Researcher: The target is the bacterial regulatory protein GemA, possibly a single domain of it. Its site is mostly helical, with hydrophobic side chains among charged ones, and the binder is a 73-residue minibinder.

Target sequence: MTPKQRKFRADLIQIIHILKAEKGIDDEMYRAILFERYGVDSSTLLDIDELKDFAIILGYKGFETRKAKANREIESHIETTNRGTSTKTQIATILKMWRNSKVVRNKDIAGLLSYCNRILGYIPFSLGMMSKSDASKMINAIKNLK

Starting binder: MKMTETKKRAFRLYKRLLKKDPEIAERILLRRFEGLPEEDIEELIRMGERYFGKEFEELAKLFKKVKRKVRSQ

This is the structural model for those sequences.
Amino acid sequence: MTPKQRKFRADLIQIIHILKAEKGIDDEMYRAILFERYGVDSSTLLDIDELKDFAIILGYKGFETRKAKANREIESHIETTNRGTSTKTQIATILKMWRNSKVVRNKDIAGLLSYCNRILGYIPFSLGMMSKSDASKMINAIKNLK
Amino acid sequence: MKMTETKKRAFRLYKRLLKKDPEIAERILLRRFEGLPEEDIEELIRMGERYFGKEFEELAKLFKKVKRKVRSQ
């Protein structure tokens, strides 16, 4: 194992211990997770691939690709539609069209909400809080971007 | 499929995890159920219901959610 790999491995173990503390996971539960998932009682017995997996299990986001991050954002907005009137399909369509637009420079959610303000005259708290009519307006507006 | 001590220990862990952080519980179960036939996942749910009864009710919802996610992948 190279010095660079040793450093990376040590950093992963440190991240795991920070996440353990942040989540309030006591030592007994921590060892039980390790045993159930990997058959070991200490993270120092895990290889680099297992350490990356364990960090992700505990909630680490640092390995996310741009695509995986975008998908997580879509899922967050879909979950909120259970309280609003816009459909999950409308929300997914809006996010897909926004991300794929060749005209839009700021493709994050803040840019989309700012554009919603321009089209609808208000900033929706979340995309799921829009009416079906407003969501349809946004789909048409984005479709016609030049 | 037989209810072993290893399975009992795992079910109790998942119940504790669900109470502590549902997202961690879900990530572990996704990995555990990945590659299992749907029949085997359904049998695990039935075993949990038989052995733990009412205690398994909340965890059963998570098992079913993860079963659907694994199937849609």
């Amino acid at each position: 194992m190279t010095p660079k790999q040793r450093k990376f491995r040590a950093d992963l173990i440190q991240i795991i211990h920070i996440l353990k503390a942040e989540k309030g996971i006591d030592d007994e539960m921590y060892r039980a997770i390790l045993f159930e998932r990997y058959g070991v009682d200490s993270s120092t017995l895990l290889d680099i691939d297992e350490l990356k997996d364990f960090a992700i299990i505990l909630g680490y986001k640092g390995f996310e690709t741009r695509k995986a991050k975008a998908n997580r954002e879509i899922e967050s907005h879909i979950e909120t539609t259970n309280r609003g009137t816009s459909t999950k399909t409308q929300i997914a369509t809006i996010l897909k069209m926004w991300r794929n637009s060749k005209v839009v420079r700021n493709k994050d959610i803040a840019g989309l909400l700012s554009y919603c303000n321009r089209i609808l005259g208000y900033i929706p708290f979340s995309l799921g809080m829009m009416s079906k009519s407003d969501a349809s307006k946004m789909i048409n507006a984005i479709k016609n971007l030049k | 499929m037989k209810m072993t001590e290893t399975k009992k220990r795992a079910f109790r862990l998942y119940k504790r995890l669900l109470k502590k952080d549902p997202e961690i519980a879900e990530r572990i179960l996704l990995r555990r159920f990945e590659g299992l036939p749907e029949e085997d996942i359904e049998e695990l749910i039935r075993m949990g219901e038989r052995y733990f009864g009412k205690e398994f009710e909340e965890l059963a919802k998570l098992f079913k959610k993860v079963k659907r996610k694994v199937r849609s992948q």

How do they meet?

Modeller: Every structure and binding effect here is predicted by computation, not measured in a laboratory. From binder helix 1, L13 and L17 cover target M29, A32 and I33. From helix 2, I24 and I28 lie against target I57. Hydrogen bonds and salt bridges surround these contacts. Each design starts from the best so far, called the template.

Researcher: What does R to K at position 32, in helix 2, do?

Modeller: It ranks better and becomes the template. Arginine and lysine both form a salt bridge with target E36, so the contacts do not explain the preference.

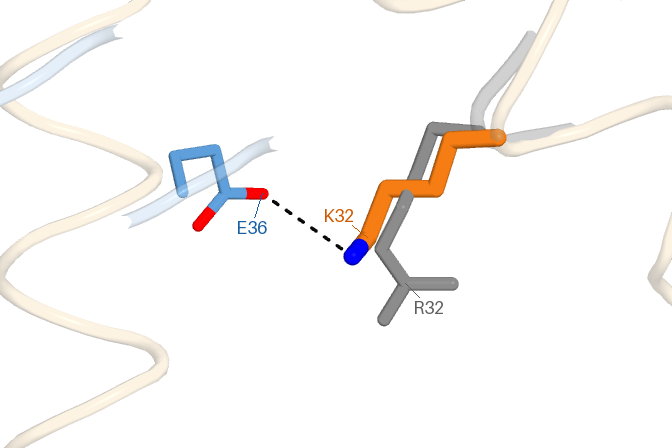
R to K at position 32 beside target E36, with the old side chain gray, the new one orange and the target blue. Here and below, any dashes link polar atoms that lie close in one sampled model; only those that persist from model to model count as bonds in the text.

Researcher: And R to P at position 27, in the same helix?

Modeller: That is predicted to bind far more weakly. Binder R27 rests against target I57 and hydrogen-bonds to its backbone, while the proline design has no reliable placement. Proline cannot donate that bond and may also distort the helix.

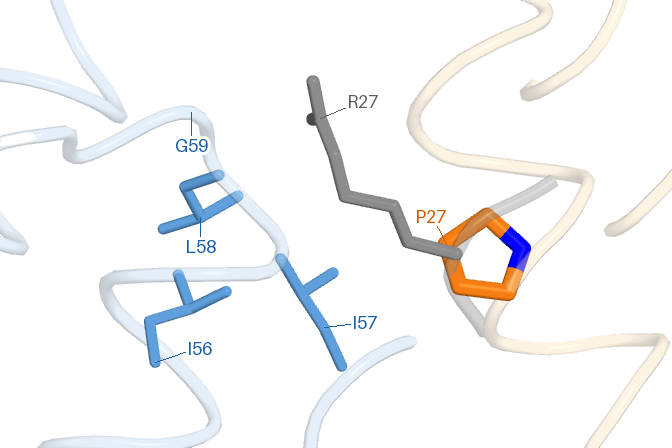
R to P at position 27, with target I56, I57, L58 and G59.

Researcher: What about L to W at position 13 with R to L at position 31?

Modeller: The pair ranks far worse. In the template, L13 touches target A32, I33 and E36, and R31 forms a salt bridge with target D53. The new arrangement is uncertain. Tryptophan may crowd helix 1's contact, and leucine cannot pair with an acid, so either could be responsible.

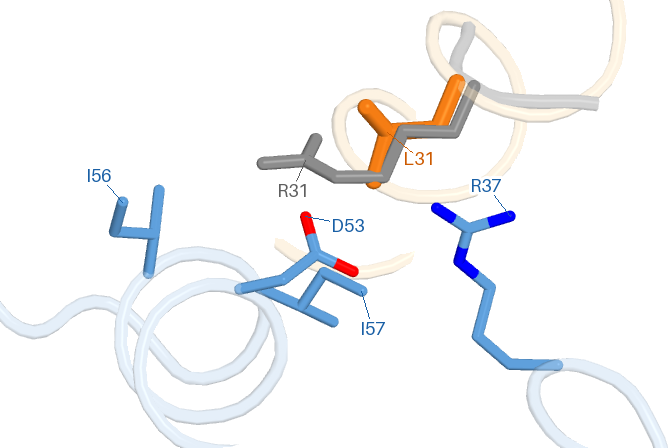
R to L at position 31, overlaid on the template's pose, with target R37, D53, I56 and I57.

Researcher: Take L to R at position 13 and L to Q at position 17, both in helix 1.

Modeller: Together they are predicted to diminish binding greatly. The leucines share target I33, and L17 also meets target M29. No dependable complex emerges, plausibly because polar side chains make a poor cover for this hydrophobic patch.

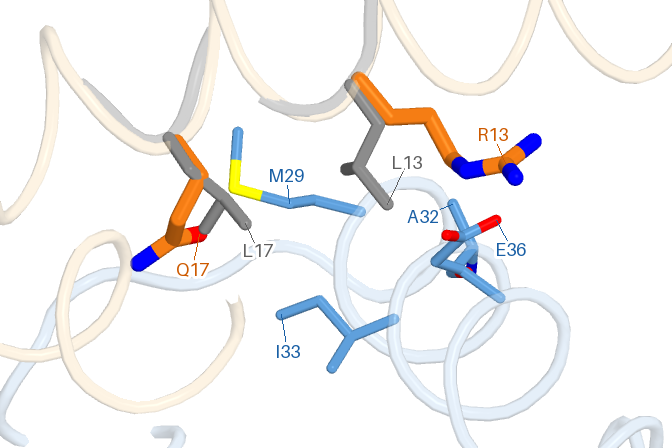
L to R at position 13 and L to Q at position 17, overlaid on the template's pose, with target M29, A32, I33 and E36.

Researcher: How does R to K at position 27 fare with R to Y at position 31?

Modeller: It ranks worse. Binder K27 still touches target I57, but its hydrogen bond moves to the backbone of target I56. Y31 stays against target R37 and I57, trading the D53 salt bridge for a hydrogen bond. Binder I28 gains target I33. Losing the charge pair may outweigh that gain, though neither replacement is isolated.

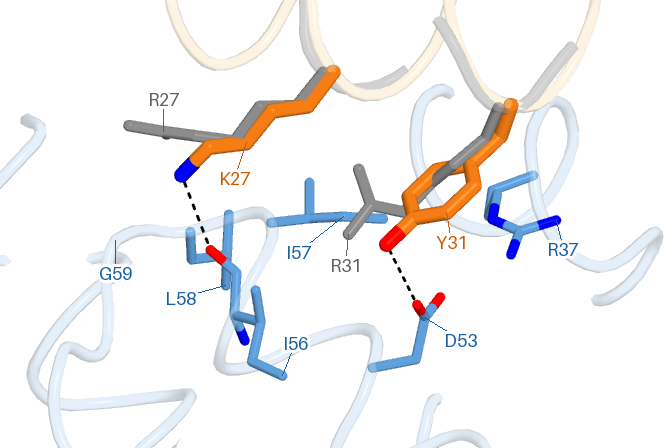
R to K at position 27 and R to Y at position 31, with target R37, D53 and I56 to G59.

Researcher: What happens with Y to R at position 14, in helix 1?

Modeller: The replacement is predicted to be very harmful. Tyrosine lies against target E36 and hydrogen-bonds to it. Arginine forms a salt bridge there instead, but binder K32 loses its own bridge to E36, and binder R31 sits less closely on target D53. The positive residues at 14 and 32 may be competing for one acid.

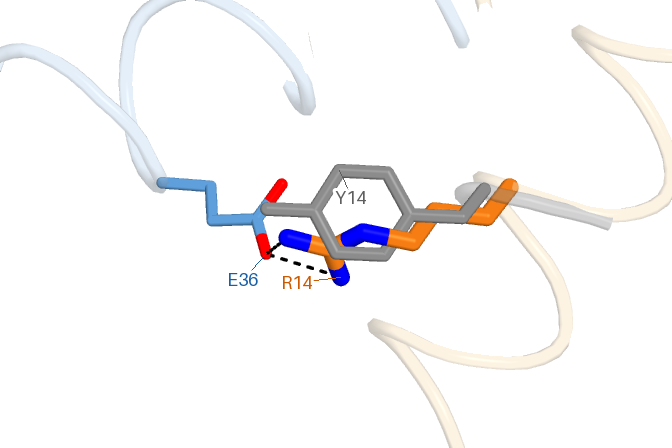
Y to R at position 14, with target E36.

Researcher: And L to M at position 17 with K to T at position 20?

Modeller: This design is predicted to bind more weakly. Methionine keeps leucine's contacts with target M29 and I33. Threonine still touches M29 but, probably for lack of reach, loses lysine's hydrogen bond to the backbone of G24 in a target loop. Binder R16 also loses its salt bridge with target E28. The cost could come from either replacement.

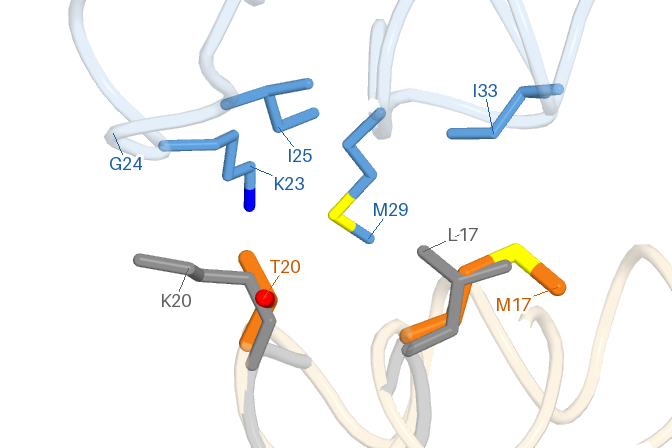
L to M at position 17 and K to T at position 20, with target K23, G24, I25, M29 and I33.

Researcher: What of I to V at position 24 with R to A at position 71?

Modeller: They rank far worse. Valine keeps target K23 and L58 but no longer reaches I57, while binder A10 picks up target E36. Position 71, in helix 4, has no lasting target contact either way. Thinner hydrophobic packing is a plausible cause, but an indirect effect of A71 remains possible.

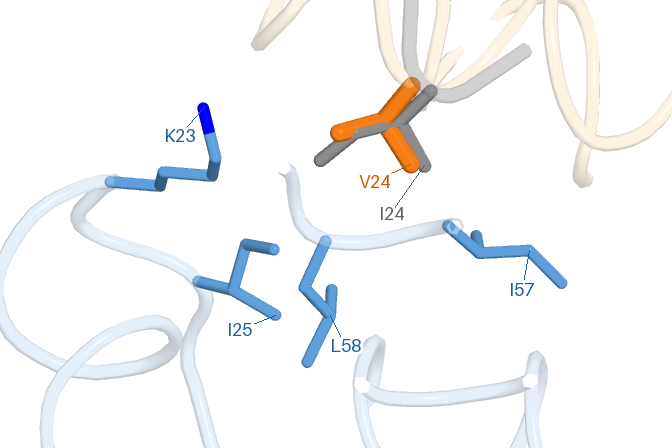
I to V at position 24, with target K23, I25, I57 and L58.

Researcher: Consider Y to L at position 14 with R to H at position 31.

Modeller: Predicted binding is much weaker, and the binder's position is unresolved. Leucine lacks the hydroxyl that tyrosine offers target E36. Histidine, short and mostly neutral, probably substitutes poorly for arginine at target D53. Their effects cannot be separated.

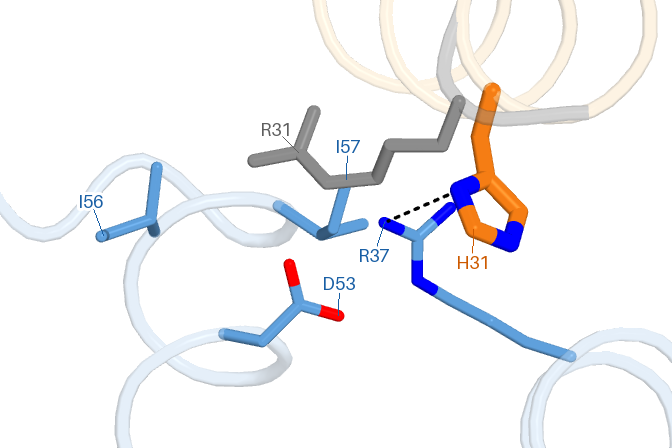
R to H at position 31, with target R37, D53, I56 and I57.

Researcher: What about L to Y at position 17 alone?

Modeller: It ranks far worse. Leucine fits against target M29 and I33, whereas the tyrosine design gives no trustworthy contacts. A large ring with a polar tip may not suit that space.

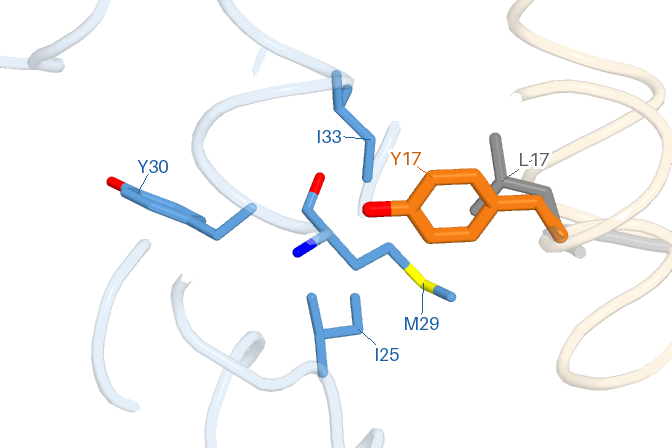
L to Y at position 17, overlaid on the template's pose, with target I25, M29, Y30 and I33.

Researcher: And R to W at position 31?

Modeller: It is predicted to diminish binding sharply, leaving no settled complex. Although arginine lies near the like charge of target R37, it rests along R37 and I57 and pairs with D53. A rigid, uncharged ring presumably cannot do both jobs.

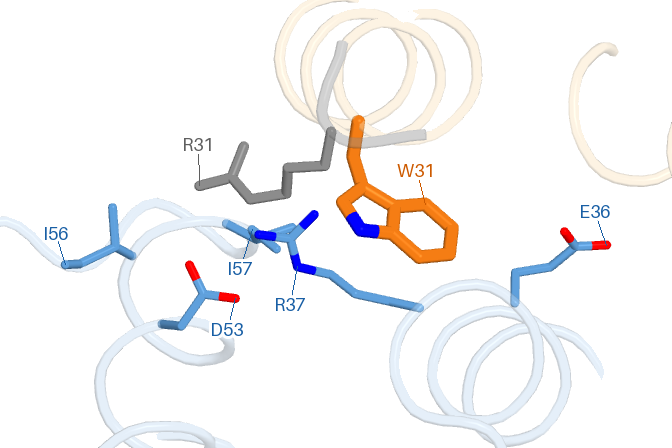
R to W at position 31, with target E36, R37, D53, I56 and I57.

Researcher: How about R to E at position 9 with R to K at position 31?

Modeller: That design ranks far worse. R9, in helix 1, only grazes target F35, and E9 makes no persistent contact. K31 keeps arginine's contacts, including the bridge to target D53, though binder I24 loses target I57. These small changes do not readily explain so large a drop.

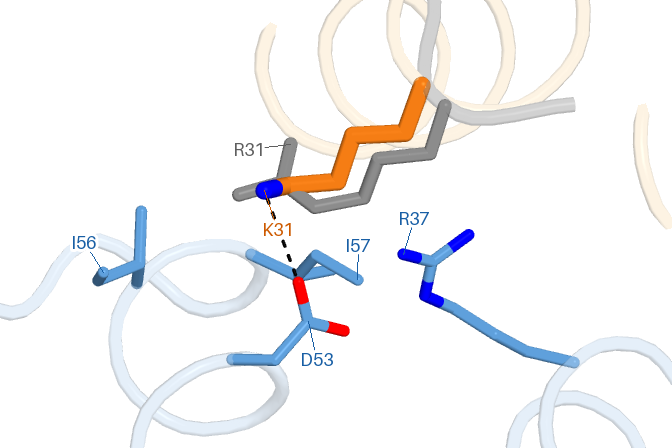
R to K at position 31, with target R37, D53, I56 and I57.

Researcher: What follows from R to L at position 16 and K to H at position 20?

Modeller: The combination is predicted to be very harmful. In the template, R16 pairs with target E28, K20 bonds to the backbone of target G24, and both touch target M29. The new design cannot be placed reliably, perhaps because both polar links from this part of helix 1 are disrupted at once.

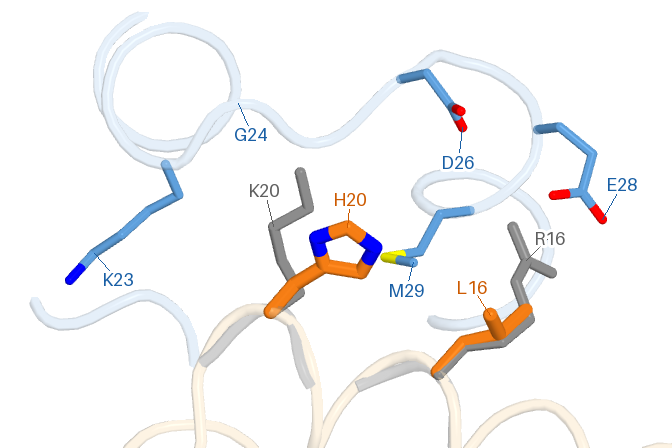
R to L at position 16 and K to H at position 20, overlaid on the template's pose, with target K23, G24, D26, E28 and M29.

Researcher: And R to Y at position 27?

Modeller: It is predicted to bind far more weakly, with no clear docking arrangement. Tyrosine can donate a hydrogen bond, but its stiff ring may be unable to reach the backbone of target I57 as flexible arginine does.

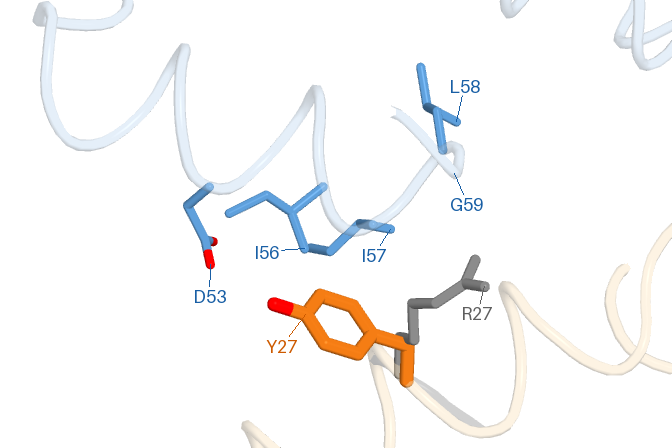
R to Y at position 27, overlaid on the template's pose, with target D53 and I56 to G59.

Researcher: What about R to K at position 16 with I to L at position 28?

Modeller: The pair is predicted to boost binding, and both join K32 in the template. In helix 2, I28 touches only target I57, whereas L28 also reaches I33, E36 and R37. K16 gives up the salt bridge and merely brushes target E28 and M29, and binder I24 loses target I57. Leucine branches farther from the backbone and may fill the space between the target helices better, but neither replacement is seen alone.

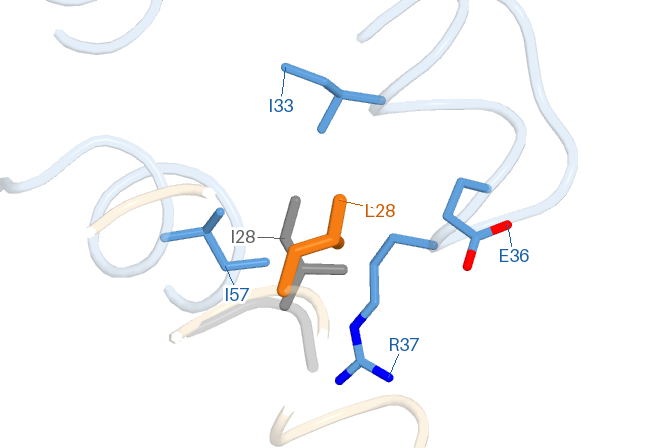
I to L at position 28, with target I33, E36, R37 and I57.

Researcher: How does L to R at position 13 do by itself?

Modeller: It ranks far worse. Arginine keeps target A32, adds M29 and forms a salt bridge with E36, but leaves I33. Binder K16 settles against target M29, binder K20 shifts from M29 toward G24, and binder L28 loses target E36. The new charge pair apparently cannot make up for leucine's hydrophobic fit.

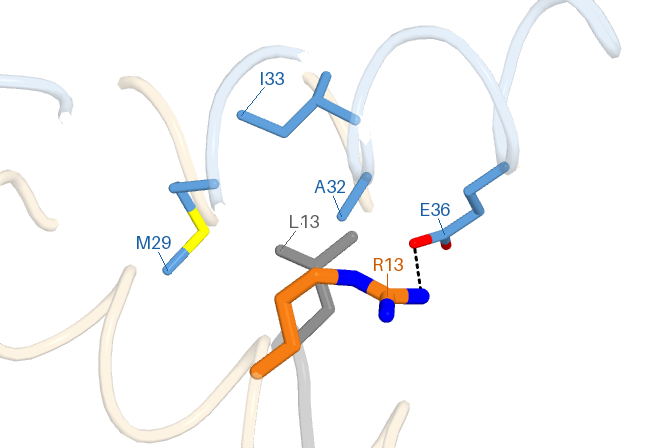
L to R at position 13, with target M29, A32, I33 and E36.

Researcher: And L to F at position 17?

Modeller: Much weaker binding is predicted. Phenylalanine keeps target M29 and I33 and adds I25, while binder K16 gains target M29 and a bridge to E28. However, binder Y14 and L28 lose their packing against target E36, and L28 also loses target R37. As with tyrosine, the ring may be too bulky, here loosening the neighbouring contacts.

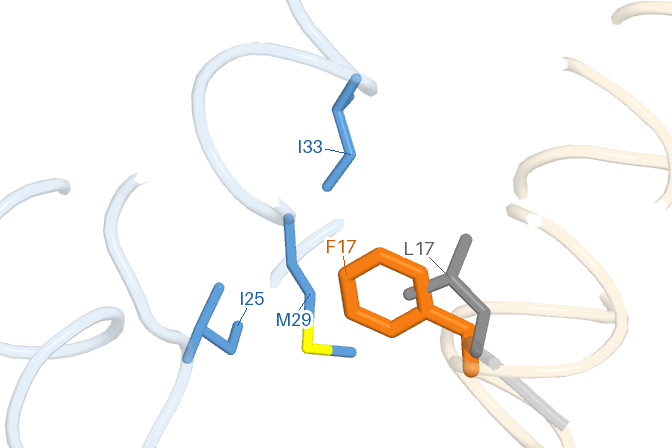
L to F at position 17, with target I25, M29 and I33.

Researcher: What does K to I at position 32 do?

Modeller: It is predicted to be very harmful. Isoleucine touches target E36 but cannot keep lysine's salt bridge, and binder L28 loses E36 as well. Since arginine also makes that bridge, positive charge seems important here.

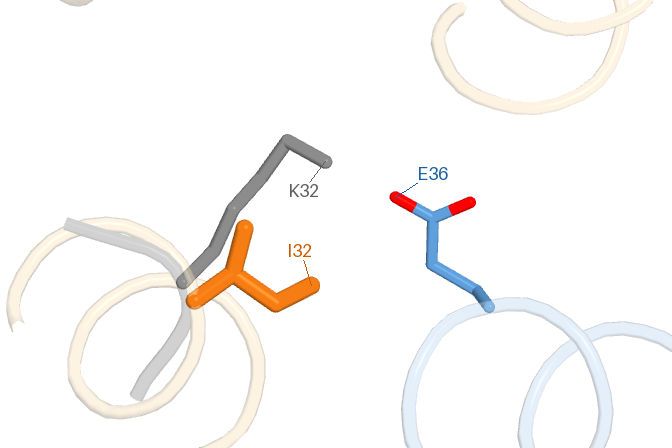
K to I at position 32, with target E36.

Researcher: Which design is best overall?

Modeller: The one with R to K at position 16, I to L at position 28 and R to K at position 32. It ranks far better than the start, and its interface is predicted with confidence.

Final binder: MKMTETKKRAFRLYKKLLKKDPEIAERLLLRKFEGLPEEDIEELIRMGERYFGKEFEELAKLFKKVKRKVRSQ

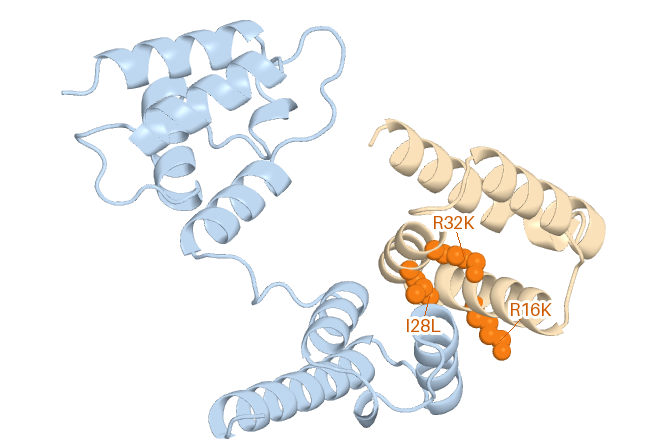
The final complex, with the target pale blue, the binder pale orange and the side chains that differ from the start as orange spheres.

Researcher: So what does this target want from a binder?

Modeller: The predictions favor a centre of medium-sized aliphatic side chains: binder L13 and L17 over target I33 and its neighbours, L28 spanning target I33 and I57, and probably I24 against target K23 and L58.

Around that centre they favor specific polar partners. Binder Y14 gives target E36 a hydrogen bond, and K32 gives it a salt bridge. Binder R31 pairs with target D53, while long, flexible K20 and R27 reach the target backbone at G24 and at I56 and I57, respectively. Binder D21 pairs with target K23, though no design varies it.

They disfavor aromatic rings at binder positions 17, 27 and 31, proline at 27, arginine at 13 or 14, and isoleucine at 32. An added salt bridge or a larger side chain can rank far worse when existing contacts are lost with it, so each replacement is best judged across the whole interface.